# Side-chain swaps in a minibinder against a DUF3299 domain-containing protein

Target, a DUF3299 domain-containing protein from a Saprospiraceae bacterium: MLFLISFTRSNPLCDHTTKNVLFQPDHIVHSHYFENVENGYIPTLTLHNQQLKIKDTINWKILNQLEYKEQEHDAYGTVMMPVFSKEVKAFDKKRVVIKGYILPVDRKTYALSKNVYAACFFCGKAGPETVMGLTFKESPGRIKMDTYATISGILKINGTDVEDWMYSLTDVEIIHMKE

Starting minibinder, 94 residues: MTVLEQLTELQRQVETSDDVDGIIEAFKALLKEEAKKVKNPVIKNEILMLKKEFALFAFEISELADSGDPENQRKARAMLFGHISATYDFFARL

This is the structural model for those sequences.
Amino acid sequence: MLFLISFTRSNPLCDHTTKNVLFQPDHIVHSHYFENVENGYIPTLTLHNQQLKIKDTINWKILNQLEYKEQEHDAYGTVMMPVFSKEVKAFDKKRVVIKGYILPVDRKTYALSKNVYAACFFCGKAGPETVMGLTFKESPGRIKMDTYATISGILKINGTDVEDWMYSLTDVEIIHMKE
Amino acid sequence: MTVLEQLTELQRQVETSDDVDGIIEAFKALLKEEAKKVKNPVIKNEILMLKKEFALFAFEISELADSGDPENQRKARAMLFGHISATYDFFARL
Repeated sequence: MLFLISFTRSNPLCDHTTKNVLFQPDHIVHSHYFENVENGYIPTLTLHNQQLKIKDTINWKILNQLEYKEQEHDAYGTVMMPVFSKEVKAFDKKRVVIKGYILPVDRKTYALSKNVYAACFFCGKAGPETVMGLTFKESPGRIKMDTYATISGILKINGTDVEDWMYSLTDVEIIHMKE
Repeated sequence: MTVLEQLTELQRQVETSDDVDGIIEAFKALLKEEAKKVKNPVIKNEILMLKKEFALFAFEISELADSGDPENQRKARAMLFGHISATYDFFARL
């Protein structure tokens, strides 16, 4: 009975109103080579990375293209593991560009998230396809939680190790950080 | 001890212990061990997801607890208590 009062992920710690990120879609050049409409490309760092191409840009909608299958794990027994789409597999082991919120995971480890973390993950509404583990090329120093950034890194997909992120980027470089 | 009893003890420690990092590590370890015990693969994956989600909060909780600011320290403990309580509710429904 007592826990009916104090349950849940709908607890006051889950606050969807903390999304105070200045995102201005009207300032983003929209063209046919921005293939998804949810996030226009922000070309603020194009001058520093002429090698970065729009075809190398991925987004969270592409990363959401997955199904699950049962798989046996030595330590955990039967687990549910992702089966990635053909489009996602085509990016595996390639350098890609993606935008998201940088989250420190520990003193040396970072993740990239689709969502502002304080608003969503505590509620359990974010799936594992909305987060990537990050391994930086060089230590980025201390990054404040929920820093919005455009980053580049080598995509690694993981359909076999339940303890690791299903998505990660290695050799990560920050192209642009917003405030 | 049952998982519910262990979670209740962690809740008590959030209110009484100075060792926030120790509570964080004990909570992570509890989730890992429970994921190994559960046979249903959907439930097992949900426990592993809870562990991964908490790991994303754990650094912020630790930084707030270490800040020297009583408001941040109170926020850190509220966040930690909330995660443990949500996990209690999950296991209580099984």

The binder lays helix 3 across target strands, loops and a helix, from Tyr76 and Met80, past Trp165 and Phe121, to Val105 and Arg142. Binder helix 2 also meets target Tyr76. All structures and outcomes here are computed predictions about the interface, not measurements. Each design modifies the running best, initially the starting sequence.

## 1. P41M/F59W

On the matter of P41M/F59W, predicted binding suffers. Binder Pro41 rests on target Thr78 and Val79, and binder Phe59 on the target stretch from Pro104 to Arg107. The variant cannot be placed reliably, so its contacts are unknown and neither swap can be singled out.

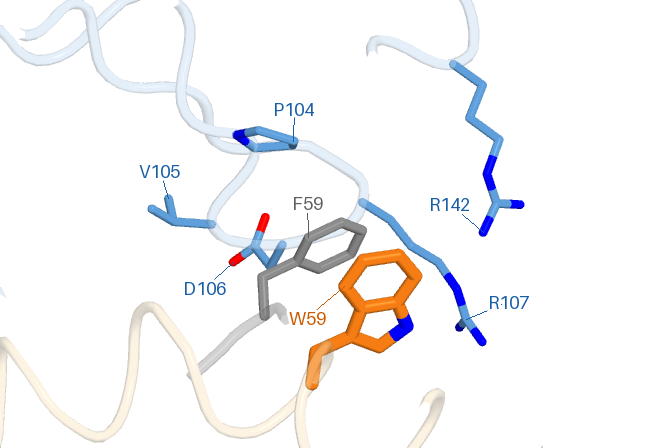
F59W, with the old side chain gray, the new one orange, and target Pro104 to Arg107 and Arg142 blue. Throughout, dashed lines are the polar contacts of just the one model drawn; the discussion ignores those that don't recur across predictions.

## 2. K44Q/G82M

Binding-wise, the K44Q/G82M variant is predicted to be impaired. Binder Lys44 hydrogen-bonds to the target Tyr76 backbone, while binder Gly82 grazes target Phe122. A shorter glutamine might miss that bond, or methionine might crowd the interface, but no dependable pose emerges to tell.

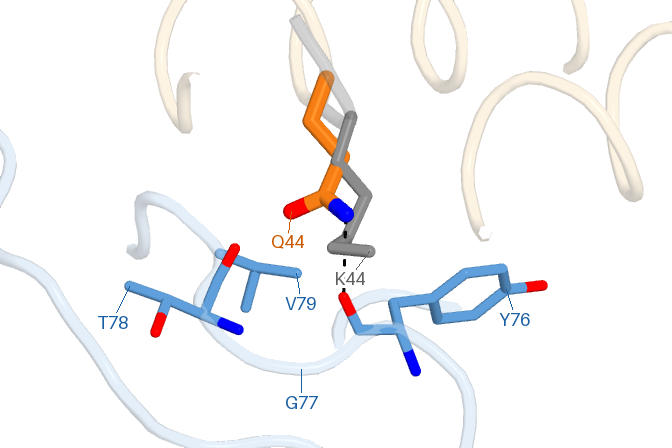
K44Q beside target Tyr76, Gly77, Thr78 and Val79.

## 3. F57G/R74E

By the model's reckoning, F57G/R74E is a far stronger binder than the running best. Binder Phe57 lies against target Tyr117 and Phe121, its backbone hydrogen-bonded to the tyrosine, which glycine only brushes. Binder position 74 has no lasting contact in either form.

The pose moves: binder Pro41 reaches target Met80, binder Lys52 bonds to the target Asp164 backbone, and binder Glu53 meets target Phe121. Removing the ring may let the helix settle better, though neither swap is tested alone. Both carry forward.

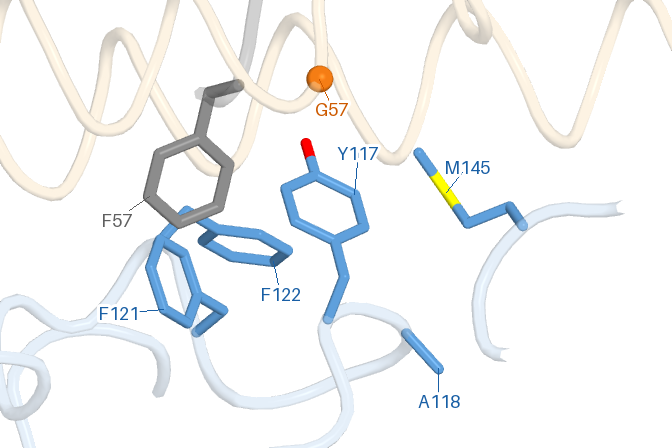
F57G near target Tyr117, Phe121, Phe122 and Met145.

## 4. F59L/D89E

With F59L/D89E, modelled binding suffers. Binder Leu59 keeps target Val105 and Asp106 but loses Pro104 and Arg107, and binder position 89 gives up a faint touch on target His16. Leucine's smaller surface plausibly costs more than is gained when binder Lys52 meets target Glu163 in the shifted pose.

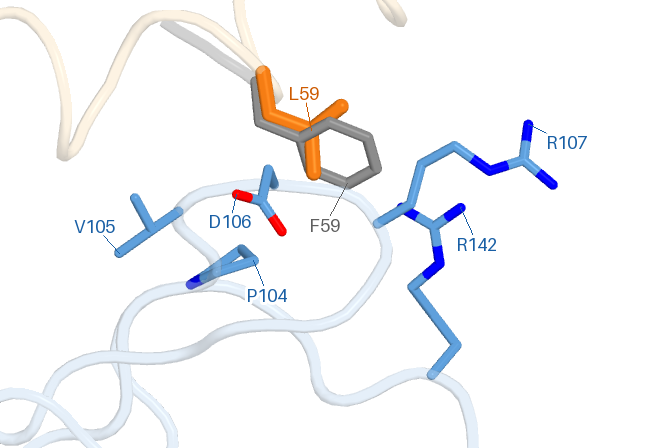
F59L with target Pro104 to Arg107 and Arg142.

## 5. F54I

In predicted binding, the F54I variant is improved. Neither side chain holds a steady contact with the target, so contacts do not explain the gain. The pose shifts, perhaps through altered packing within the binder. The swap is kept.

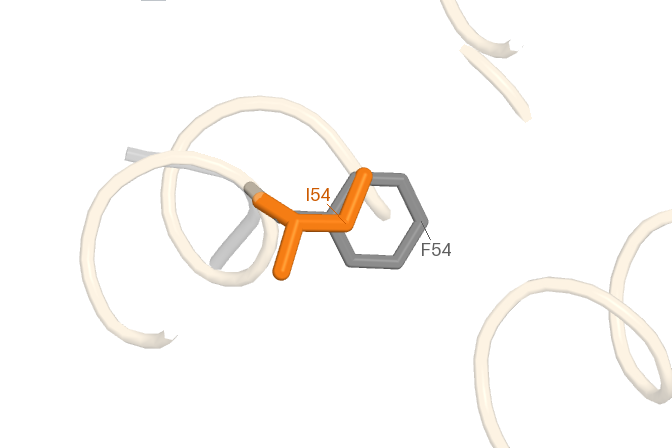
F54I, with no target residue near enough to draw.

## 6. D89S

The model rates D89S about as good a binder as the running best. The pose moves, but neither aspartate nor serine engages the target consistently, suggesting that this charge is dispensable. The running best stands.

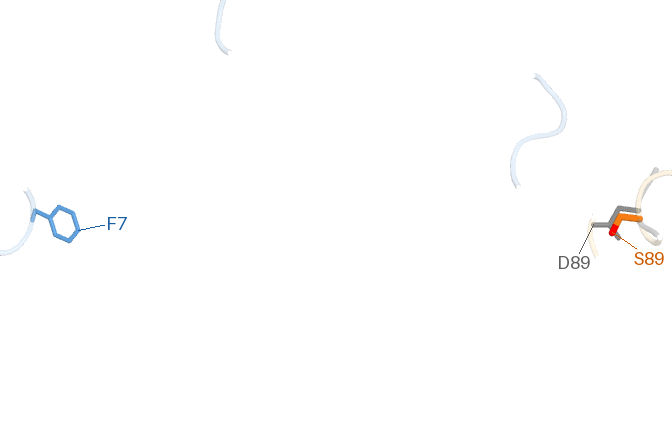
D89S with target Phe7.

## 7. L56D/A86W

As for L56D/A86W, predicted binding suffers greatly. Binder Leu56 sits among target Phe121, Val131 and Trp165, and binder Ala86 against target Cys123. The variant finds no trustworthy pose. Burying a carboxylate among hydrophobic groups is probably costly, although the bulky tryptophan may contribute.

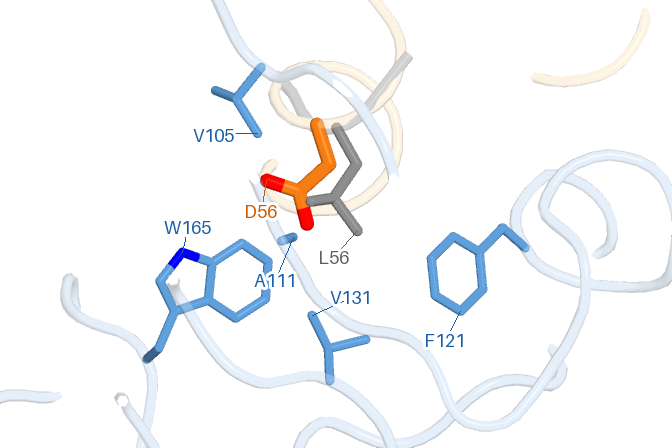
L56D laid onto the earlier design's pose, among target Phe121, Val131 and Trp165.

## 8. Q11L/H83M

Binding-wise, Q11L/H83M is computed to be essentially unchanged, and it is not kept. Binder position 11 stays off the interface. Binder Met83 touches target Tyr117 and Phe122 as histidine does, but lacks its hydrogen bond to the tyrosine. As the pose adjusts, that tyrosine loses binder Met79 and gains binder Leu56 and a bond from the Glu53 backbone, which may compensate.

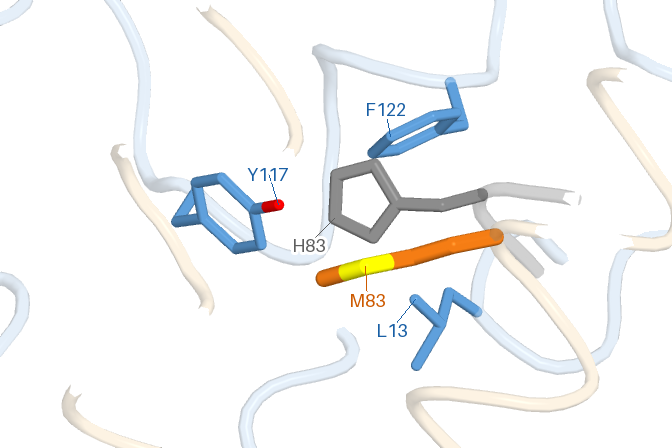
H83M beside target Leu13, Tyr117 and Phe122.

## 9. K44H/A86S

By the model's reckoning, K44H/A86S is a far weaker binder than the running best. Binder His44 still touches target Tyr76 but loses the backbone hydrogen bond, along with target Thr78 and Val79. Binder Ser86 lets go of target Cys123. Binder Ala35 and Lys36 also leave target Tyr76, so lysine's reach may secure this whole end, although the swaps are not separated.

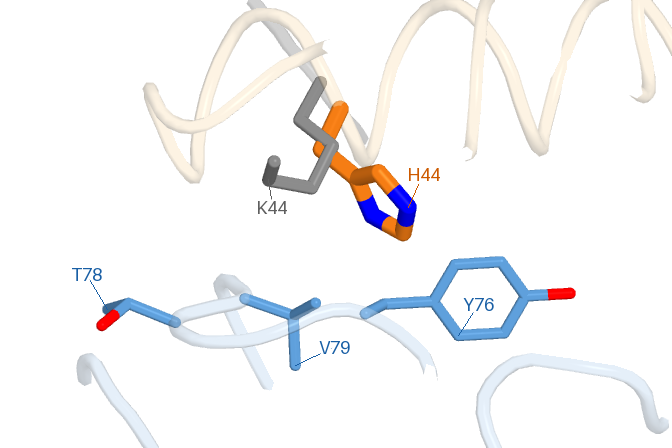
K44H with target Tyr76, Thr78 and Val79.

## 10. K52N/A86V

On the matter of K52N/A86V, expected binding falls sharply. Binder Lys52 hydrogen-bonds to the backbones of target Val162 and Asp164 and leans on Glu163 and Trp165. Asparagine keeps none of this, probably because it is too short. Binder Val86 trades target Cys123 for Phe122, while binder Leu48 and Leu56 lose target Val162 and Val131, respectively. The missing lysine is the likelier cause.

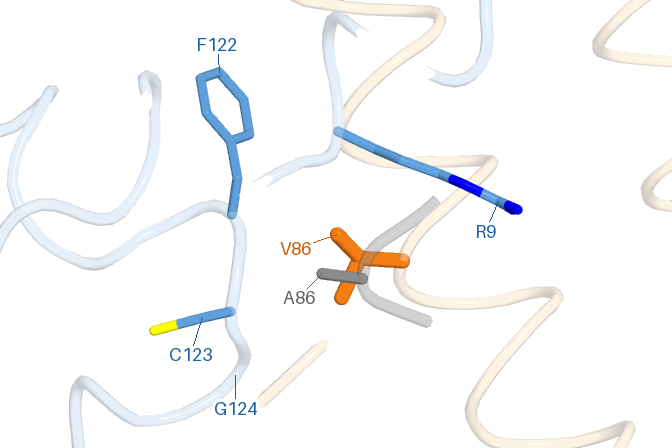
A86V near target Phe122, Cys123 and Gly124.

## 11. M49D/F81Q

In modelled binding, M49D/F81Q is about unchanged, and the running best stays. Binder Asp49 retains target Pro128 but not Ala126 or Gly127, and binder Gln81 drops a marginal contact with target Phe7. These contacts may matter little, or be offset as binder Lys32 reaches target Tyr76.

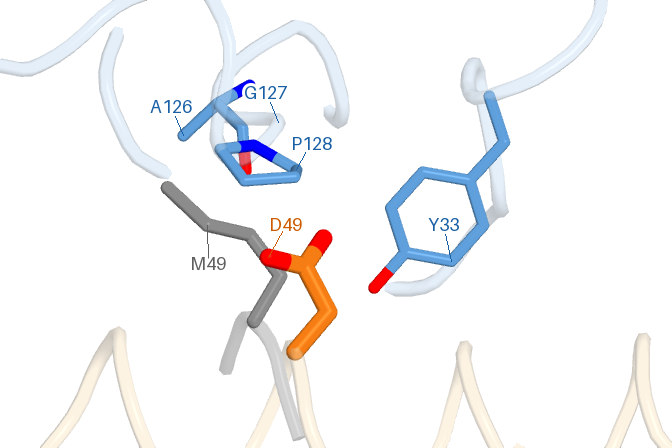
M49D beside target Ala126, Gly127 and Pro128.

## 12. E53F/F81Y

The model makes E53F/F81Y a weaker binder than the running best. Binder Phe53 keeps target Phe121 and adds Ala126. Binder Tyr81 hydrogen-bonds to target Arg9, whereas phenylalanine only skims target Phe7. The pose shifts, and the added contacts leave the decline unexplained.

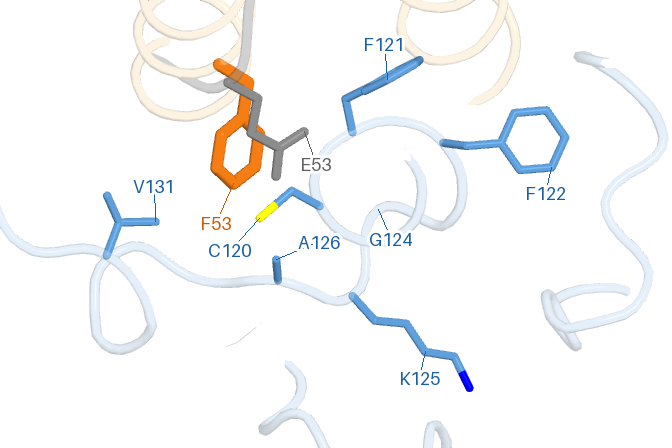
E53F among target Phe121, Phe122, Ala126 and Val131.

## 13. N45Y/K52R

With N45Y/K52R, predicted binding suffers badly. Binder Tyr45 spreads over target Tyr68, Val79, Met80 and Pro128 but forfeits asparagine's hydrogen bond to the Met80 backbone. Binder Arg52 bonds to the target backbone at Glu163 and Asp164, instead of Val162 and Asp164, and leaves Trp165. Precise polar geometry may count for more here than extra surface.

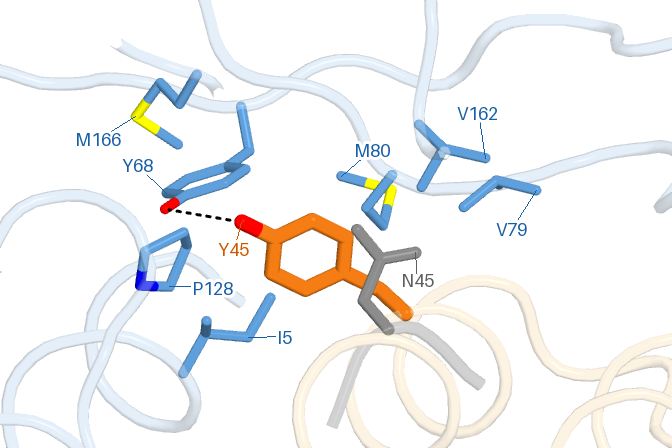
N45Y with target Tyr68, Val79, Met80 and Pro128.

## 14. A55I/A86I

Binding-wise, A55I/A86I is predicted to be improved, and both swaps carry forward. Binder position 55 only grazes target Val105, before and after. Binder Ile86 rests on target Phe122 instead of Cys123, and binder Phe81 gains target Leu4. Fuller hydrophobic packing may help, but either swap could be responsible. Valine also reaches target Phe122 in design 10, so that contact alone guarantees nothing.

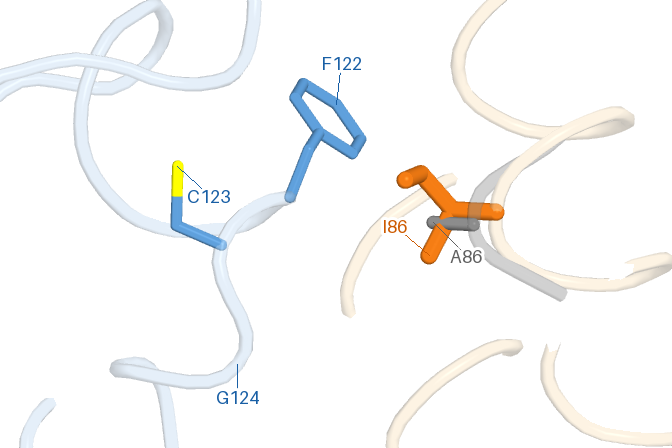
A86I beside target Phe122, Cys123 and Gly124.

## 15. E15L/F59W

By the model's reckoning, E15L/F59W binds more weakly than the running best. Binder Leu15 loses glutamate's contact with target Phe3, and binder Phe81 parts from target Leu4. Binder Trp59 covers the same target residues as phenylalanine, so the larger ring adds no partners. Either swap could account for the decline.

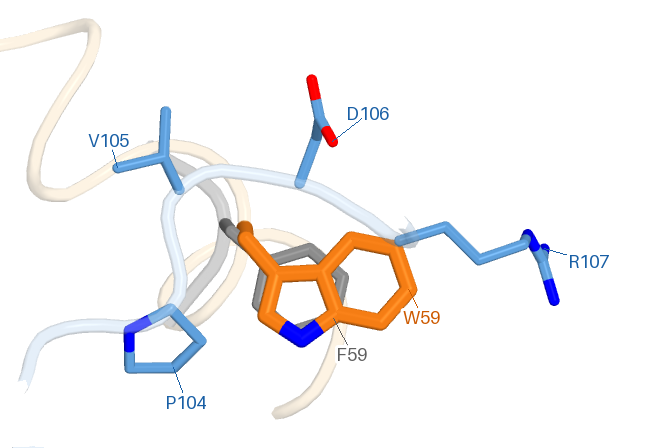
F59W against target Pro104, Val105, Asp106 and Arg107.

## The best design and what the target wants

Design 14 ranks highest, with predicted binding far better than at the start. It carries F54I/A55I/F57G/R74E/A86I.

Its sequence: MTVLEQLTELQRQVETSDDVDGIIEAFKALLKEEAKKVKNPVIKNEILMLKKEIILGAFEISELADSGDPENQEKARAMLFGHISITYDFFARL

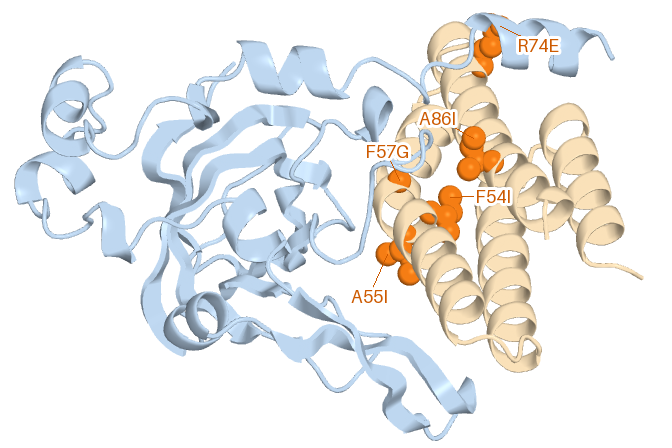
The final complex, with the target pale blue, the binder pale orange and side chains that differ from the start as orange spheres.

The predictions favor a binder whose helix 3 hydrogen-bonds to the target backbone: Lys44 to target Tyr76, Asn45 to target Met80, and Lys52 to target Val162 and Asp164. They also favor hydrophobic support, with binder Leu56 against target Leu103, Val131 and Trp165, and binder Phe59 across target Pro104 to Arg107.

Since most swaps come in pairs, individual preferences remain inferences. The best-ranked binder has glycine at 57, isoleucines at 54 and 55 with little or no direct contact, and Ile86 on target Phe122. Binder positions 49, 83 and 89 appear tolerant of the swaps tried. The predictions argue against replacing Lys44, Asn45 or Lys52, putting a charge at 56, keeping a bulky ring at 57, or resizing Phe59.